A nanobody against a Planctomycetota PIN domain protein

The target, a PIN domain-containing protein from a Planctomycetota bacterium: MKPVLPDLDIWLKSFSRQDPDPLVVHGFKHGVERRQVFLFGLVRQALLARTRDDRQFARLTRVLSGFPDVTVLSHDHVRAAELVQMLRRQRRTVSPWQALLWAVAERSGGAIWSGERTWGPLAAAGCPVSSSPPG

The starting nanobody: QVQLVESGGGLVQAGGSLRLSCAASGSIDSIITMGWYRQAPGKERELVAAINTFFGSTYYADSVKGRFTISRDNAKNTVYLQMNSLKPEDTAVYYCAADELTGDFDYWGQGTQVTVSS

Backbone model:
Amino acid sequence: MKPVLPDLDIWLKSFSRQDPDPLVVHGFKHGVERRQVFLFGLVRQALLARTRDDRQFARLTRVLSGFPDVTVLSHDHVRAAELVQMLRRQRRTVSPWQALLWAVAERSGGAIWSGERTWGPLAAAGCPVSSSPPG
Amino acid sequence: QVQLVESGGGLVQAGGSLRLSCAASGSIDSIITMGWYRQAPGKERELVAAINTFFGSTYYADSVKGRFTISRDNAKNTVYLQMNSLKPEDTAVYYCAADELTGDFDYWGQGTQVTVSS
């Protein structure tokens, strides 16, 4: 099974069971059942930072600890910098977040899952990203 | 392993107000959404309002926007539905519901009757 690295938008949609996107929710639950869903460190940080009080912060910390983390290596930062330079030569924009997530996904043989339009040009440049749920 | 207990239903005249409560207990860490469904006789159950338990984001059905307010007491793991300007068409059994991030379970309360008389 190939690791899946959902970007922040997918995690937020998966948490939005009050107004669900049924395909995202189903795909996320399915990926979790198959132990495919990996948590990128910047996504962990962003999710925790959105909580409204210390009680929910602590609770979310516990829930997120159940997901395998993707360890970032120094080579991932080097690769991310290479990707920034390559994309700049192609006149494409990439954020530091996207470049690092791409480098990590590439090294882990995984796929990024995001519906954000800013990934489209990166997919065209060879980024392993899809807007479709895994599997 | 999650129990949901509703309270606060009853009979009220049109234009009146009620406040429903739903207390969650048990293994509640992974509960990401709590909310209220209702089912009137002969109708399908519909989502009325919901709240995200981590981030506080809310949802309201169009039929209740501006009249109903969902809120949460994080310390008590309790969700409230303040129902104002009640109409006879709000008459239904109201069910508290909860969903988990990582599980396949939807949890449901036993329901509480709300009756709005003309």
């Amino acid at each position: 099974m190939k690791p899946v690295l959902p970007d922040l938008d997918i995690w937020l949609k998966s948490f939005s069971r009050q107004d669900p996107d049924p395909l995202v929710v189903h795909g996320f639950k399915h990926g979790v059942e198959r132990r495919q869903v990996f948590l990128f460190g910047l996504v962990r940080q962003a999710l925790l930072a959105r909580t409204r009080d210390d009680r929910q912060f602590a609770r979310l910390t516990r829930v997120l600890s159940g997901f395998p983390d993707v360890t970032v290596l120094s080579h991932d930062h080097v690769r991310a910098a290479e990707l920034v330079q390559m994309l700049r030569r192609q006149r494409r924009t990439v954020s530091p977040w996207q470049a690092l997530l791409w480098a990590v996904a590439e090294r882990s043989g995984g796929a990024i899952w995001s519906g954000e339009r800013t990934w489209g040009p990166l997919a065209a440049a060879g980024c392993p990203v899809s807007s479709s749920p895994p599997g | 392993q999650v129990q949901l207990v509703e309270s606060g239903g009853g009979l009220v005249q049109a234009g009146g107000s009620l406040r429903l409560s739903c207390a969650a207990s048990g293994s509640i860490d992974s509960i990401i959404t709590m909310g209220w469904y209702r089912q009137a006789p002969g109708k399908e159950r519909e989502l009325v309002a919901a709240i995200n338990t981590f981030f506080g984001s809310t949802y309201y059905a169009d039929s209740v926007k501006g009249r109903f307010t969902i809120s949460r007491d994080n310390a008590k793991n309790t969700v409230y539905l303040q129902m104002n300007s009640l109409k006879p068409e709000d008459t239904a059994v109201y069910y508290c519901a909860a969903d988990e991030l990582t599980g396949d379970f939807d949890y449901w309360g036993q329901g509480t009757q709300v009756t709005v008389s003309s």

The site spans several target helices and adjoining loops. Hydrophobic F15, F28, V32, L60 and F67 lie among polar and charged residues, including R17, Q18, K29, E33, R59 and R62. All three nanobody CDR loops reach it. Both chains are numbered sequentially, without an antibody numbering scheme, and mutations always belong to the binder. Every structure here is a computer model, and every effect on binding is estimated from those models rather than measured. Each candidate is built on and compared with the current lead, initially the starting nanobody.

1. T102L and D104Y in CDR3 are predicted to diminish binding sharply. Binder T102 lies against the target's V32 and F67, while D104 sits near the like-charged target E33. A larger hydrophobe and the removal of that charge look chemically reasonable, yet no reliable pose emerges, and the old contacts do not explain why.

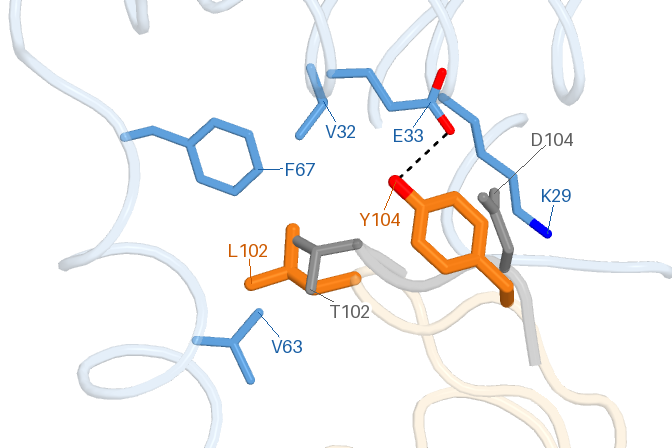
T102L and D104Y near target K29, V32, E33 and F67, with old side chains gray, new ones orange and target residues blue. The close-ups each come from a single predicted structure, whose polar contacts are dashed; the description keeps to bonds found in a majority of the models.

2. I32S, N52H, S57H and D99Q are expected to hurt badly. In the lead, CDR1's I32 rests on target F15 and R17, and CDR3's D99 forms salt bridges with R17 and K29. In CDR2, N52 hydrogen-bonds to the target's F15 backbone and S57 grazes Q18. Serine offers less nonpolar surface and histidine may miss the backbone bond, but without a dependable pose neither can be singled out.

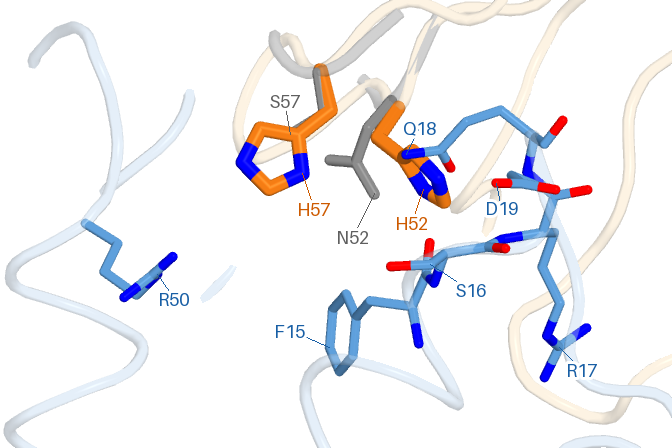
S57H and N52H, overlaid on the earlier pose, near target F15, Q18 and D19.

3. With T53V and D99L, binding is predicted to diminish greatly. CDR2's T53 hydrogen-bonds to target R59 through both backbone and side chain, and valine lacks the hydroxyl. Leucine likewise cannot make D99's salt bridges. The model finds no convincing arrangement, leaving each mutation's share unknown.

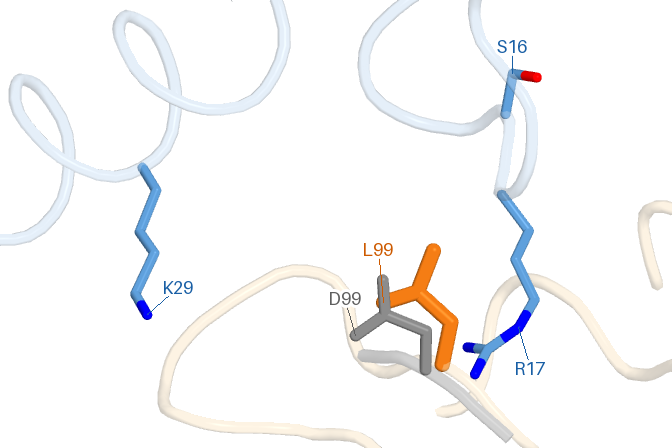
D99L beside target S16, R17 and K29.

4. F55I and L101W are expected to hurt severely. CDR2's F55 nestles among target F15, R50, T51 and L60, and CDR3's L101 among F15, F28 and F67. Both mutations stay hydrophobic, but isoleucine may underfill its space and tryptophan may crowd its own. The binding mode becomes uncertain.

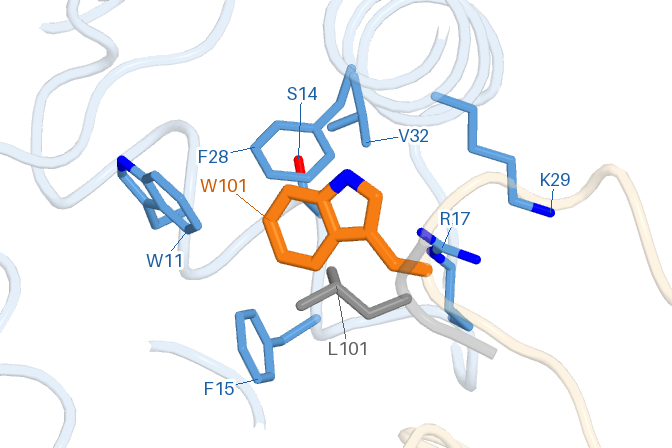
L101W, overlaid on the earlier pose, near target F15, R17 and F28.

5. S30F, F55A, Y59F and L101Y together are predicted to diminish binding steeply. CDR1's S30 only brushes target V63, and CDR2's Y59 lies against Q18 and D19. Alanine removes the ring at binder position 55, while tyrosine brings a hydroxyl to L101's nonpolar surroundings. Either could be costly, though no trustworthy pose confirms it.

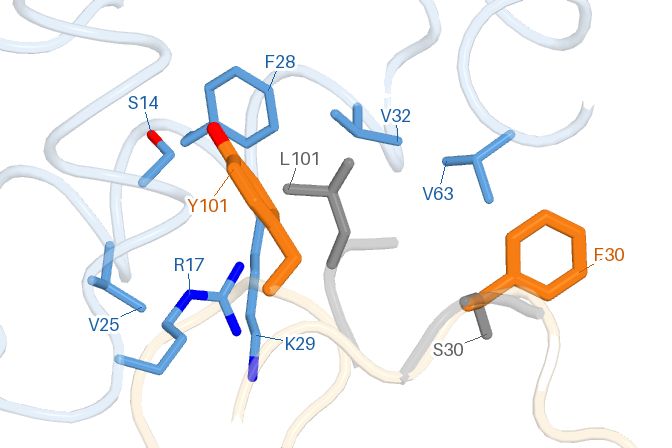
L101Y and S30F, overlaid on the earlier pose, with target F28, V32 and V63.

6. I31W in CDR1 and T53Q in CDR2 are expected to hurt a great deal. Both original residues hydrogen-bond to target R59 through their backbones, and T53 also uses its hydroxyl. Larger side chains may disturb the loop shapes that aim these groups, an inference the unsettled model cannot check.

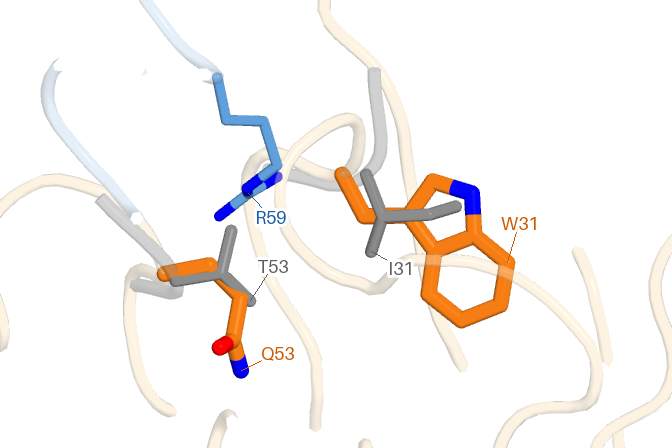
T53Q and I31W, overlaid on the earlier pose, around target R59.

7. A large loss of binding is predicted for D29Y, I31R, T33A and D104F. In CDR1, D29 forms a salt bridge with target R62, D29 and I31 bond to R59 through their backbones, and T33 touches Q18. Trading an acid for tyrosine and adding an arginine plausibly suits this positive patch poorly. Removing D104's charge near target E33 cannot be judged separately, and no clear pose results.

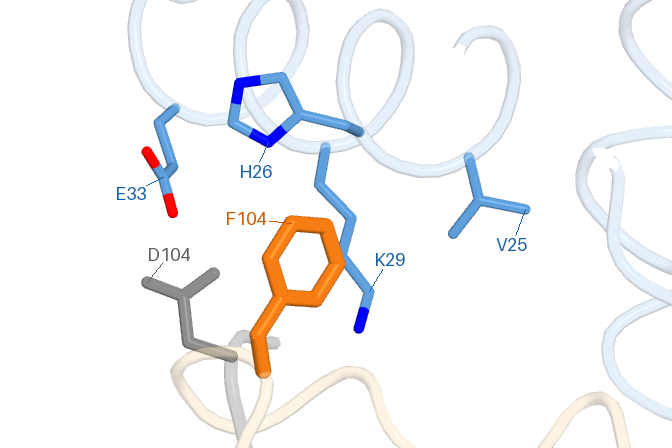
D104F, overlaid on the earlier pose, near target K29 and E33.

8. F54Q with L101Y is expected to hurt heavily. CDR2's F54 presses against target F15, R59 and L60, and L101 meets F15 from CDR3. The complex is not modelled with confidence, perhaps because both replacements bring polar groups to a surface previously covered by hydrocarbon.

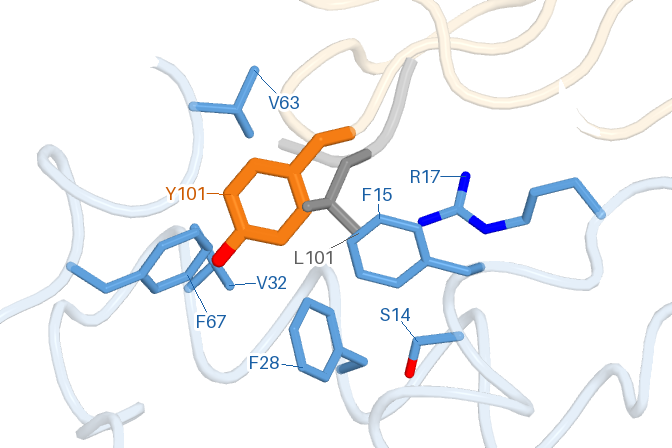
L101Y, overlaid on the earlier pose, among target F15, F28 and F67.

9. D29S and S57Y are predicted to diminish binding drastically. Serine cannot keep D29's salt bridge to target R62, and tyrosine adds bulk where S57 hardly reaches Q18. No firm pose remains. Since D29Y also accompanies a large loss, the acid may matter, though it is never changed alone.

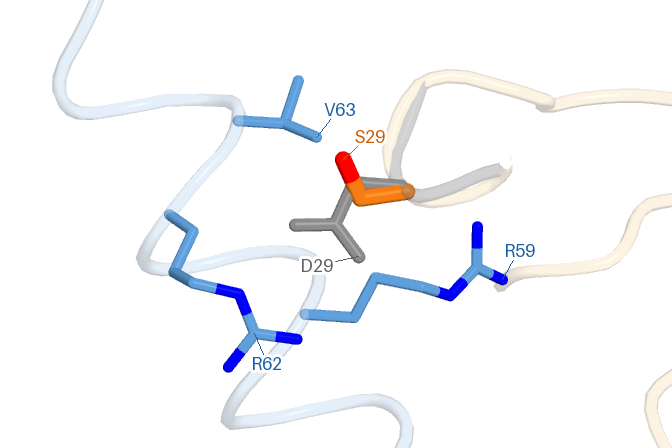
D29S, overlaid on the earlier pose, beside target R59 and R62.

10. S30P, T33I, S57G and E100D are expected to hurt greatly. Binder S30 and S57 make only glancing contacts, T33 lies on target Q18, and CDR3's E100 bonds to R17 through its backbone. Proline restricts a loop and glycine loosens one, so altered loop shape is a possible cause, but the model gives no reliable placement.

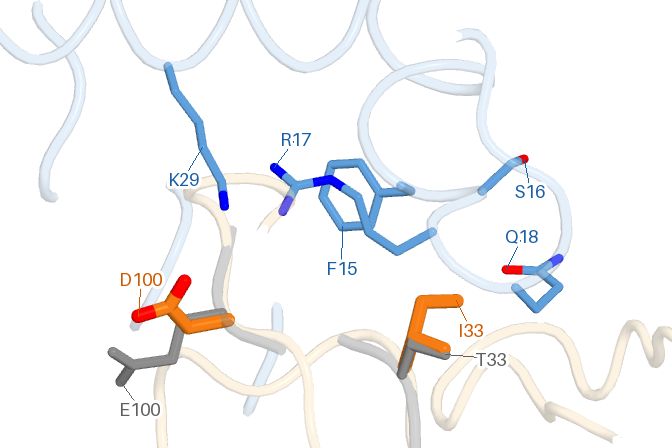
T33I and E100D, overlaid on the earlier pose, near target R17 and Q18.

11. For S30D, I51A, T53Y and E100I, the prediction is much diminished binding, with no credible pose. I51 has no steady target contact, but may support CDR2 from within. Tyrosine replaces the compact T53 at target R59, isoleucine changes the residue whose backbone meets R17, and aspartate adds charge near V63. Their effects cannot be separated.

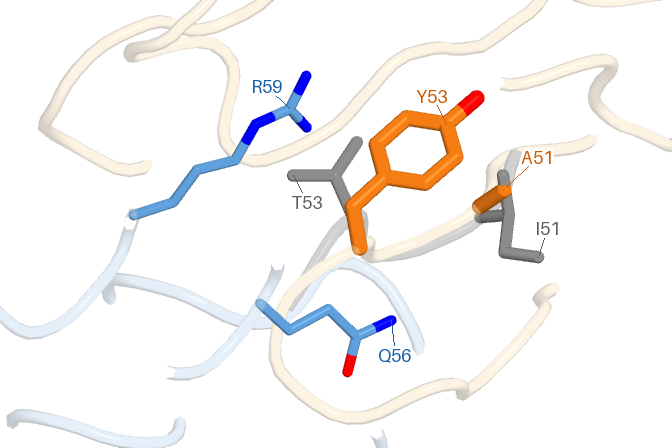
T53Y and I51A, with target Q56 and R59.

12. F54S and F55Y are expected to hurt substantially. These neighboring CDR2 phenylalanines both cover target F15 and L60. Removing one ring and adding a hydroxyl to the other probably weakens that nonpolar fit, although the resulting pose is too uncertain to inspect. Nothing has so far displaced the starting nanobody.

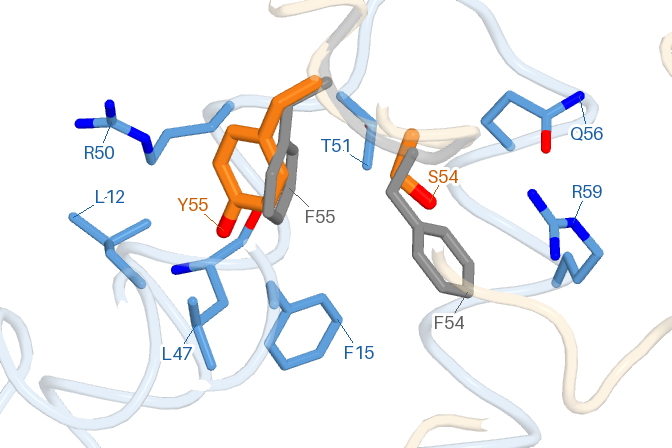
F55Y and F54S, overlaid on the earlier pose, near target F15, L47, R50 and R59.

13. S30G, S57D, T102L and D104Y are predicted to boost binding. Binder L102 keeps the contact with target V32 but not F67. Y104 removes the like charge near E33 and grazes K29, while L101 gains contact with S14. G30 only brushes R59 and V63, and D57 brushes Q18. The same CDR3 pair fares badly in candidate 1, so adding S30G and S57D makes the difference, though their faint contacts do not show how. All four carry forward in the current lead.

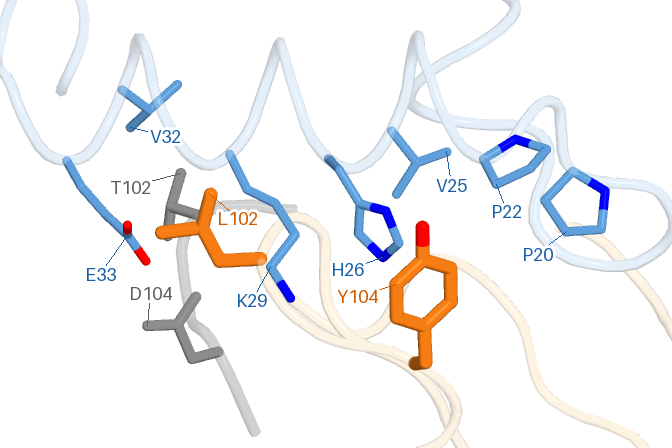
T102L and D104Y near target K29, V32 and E33.

14. T53V, L102T, G103P and Y104F are expected to hurt. Binder V53 loses the hydrogen bonds to target R59, T102 only skims V32 and F67, and P103 makes no steady contact. Binder I32 and E100 also lose their hold on R17. F104 settles against target K29 and V32, and CDR2 gains some packing, but this apparently does not repay the losses.

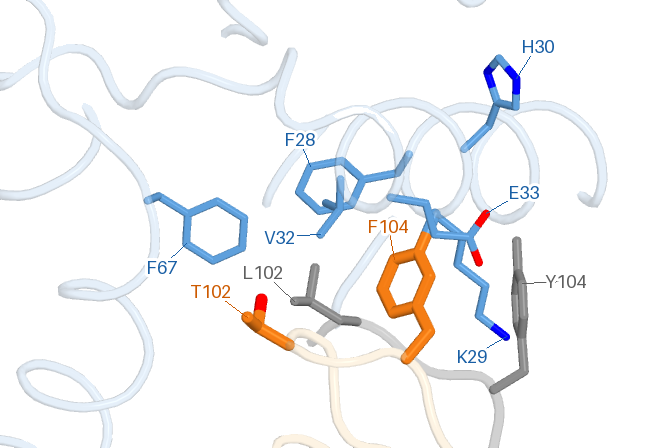
Y104F and L102T, with the old binder overlaid on the new pose, near target K29, V32 and F67.

15. A50S, F55D, D99Y and L102I are predicted to diminish binding markedly. In the current lead, A50 touches target Q18, D99 pairs with R17, and L102 rests on V32. F55 lies among target F15, L47, R50, T51 and L60. Putting a charge into that largely nonpolar pocket is a likely liability, but no dependable pose is available to show it.

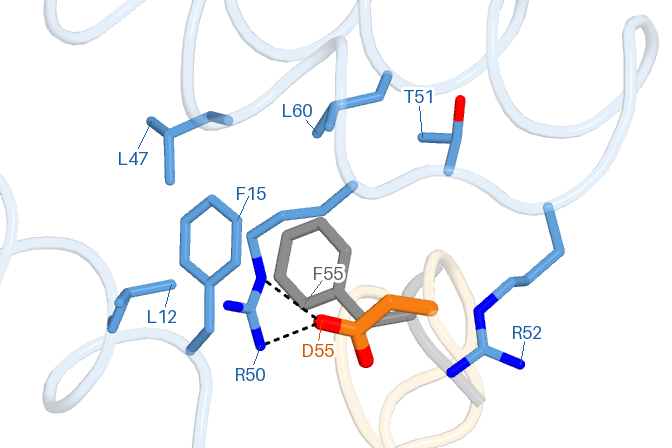
F55D among target F15, L47, R50, T51 and L60.

16. I32V and D99L are predicted to boost binding strongly. The smaller binder V32 still touches target F15 and R17, and L99 replaces the salt bridge to R17 with packing. Binder T33 gains a hydrogen bond to Q18 and Y104 settles on K29. L102 takes over target F28 from L101, which also loses its backbone bond to R17. Arginine's hydrocarbon stem can suit a nonpolar partner, but D99L also appears in the unfavorable candidate 3, so the credit belongs to the pair in this setting. Both carry forward in the current lead.

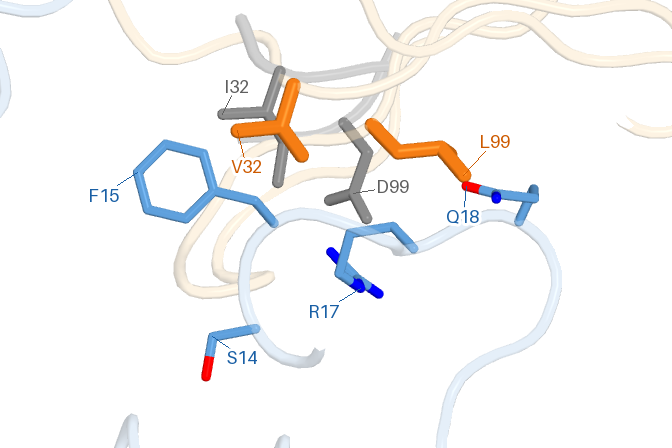
I32V and D99L beside target F15, R17 and Q18.

17. Y59Q and L101F are expected to leave binding about the same. Binder Q59 keeps target Q18 and adds D19, while F101 keeps S14, F15 and F67 and adds F28. However, F55 loses target F15, L102 shifts from target V32 to K29, and the binder's framework L47 leaves Q18. Gains and losses seem to cancel, and the current lead stays.

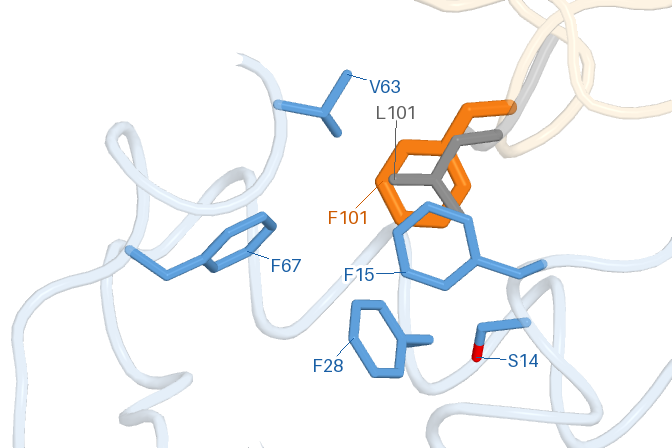
L101F among target S14, F15, F28 and F67.

18. L101I and L102V are expected to hurt considerably. Binder I101 keeps target F15 and gains V63 and a backbone bond to R17, but gives up S14 and F67. V102 trades F28 for K29. CDR1 also loses contacts with target R59, R17 and Q18. Side chains that branch close to the backbone may reach the aromatic patch less well than leucine does. Neither mutation is kept.

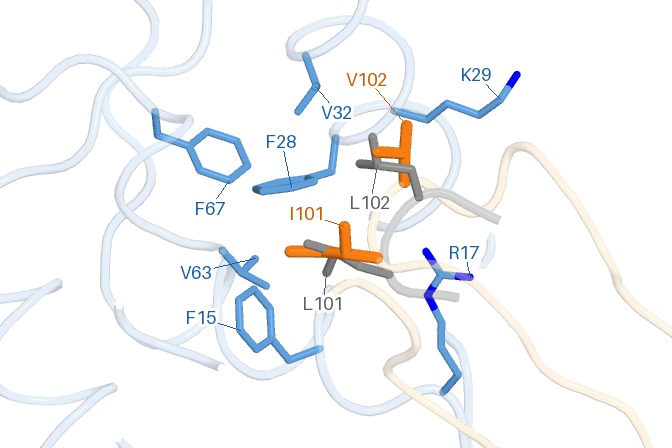
L101I and L102V near target F15, F28, V32 and F67.

The best design overall is candidate 16, carrying S30G, I32V, S57D, D99L, T102L and D104Y. It has a confidently modelled interface and is predicted to bind far better than the starting nanobody.

Its sequence: QVQLVESGGGLVQAGGSLRLSCAASGSIDGIVTMGWYRQAPGKERELVAAINTFFGDTYYADSVKGRFTISRDNAKNTVYLQMNSLKPEDTAVYYCAALELLGYFDYWGQGTQVTVSS

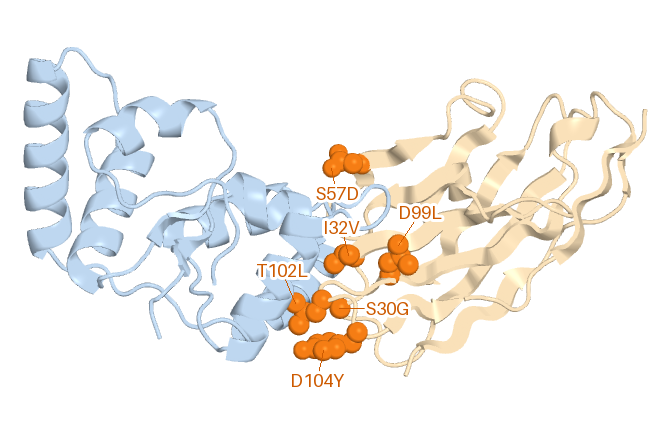
The final complex, with the target pale blue, the binder pale orange and side chains that differ from the start as orange spheres.

The predictions favor a close nonpolar fit around target F15, though every candidate changes several positions and individual preferences remain inferences. Binder F54 and F55 cover target F15 and L60, while L101 and L102 cover F15, F67, F28 and V32. Phenylalanine at 101 appears tolerable alongside Y59Q. Binder V32 and L99 pack against target R17, which finds a charged partner in D106.

Around this core, the models favor an acid at binder position 29 for target R62, and T53 and the CDR1 backbone for hydrogen bonds to R59. N52 meets the target's F15 backbone, T33 meets Q18, and Y104 replaces a like charge with packing and a hydrogen bond at E33. G30 and D57 are best kept with L102 and Y104, despite making little contact themselves.

The predictions disfavor candidates with smaller or more polar residues at 54 and 55, tyrosine or tryptophan at 101, the isoleucine and valine pair at 101 and 102, or replacements for D29 and T53.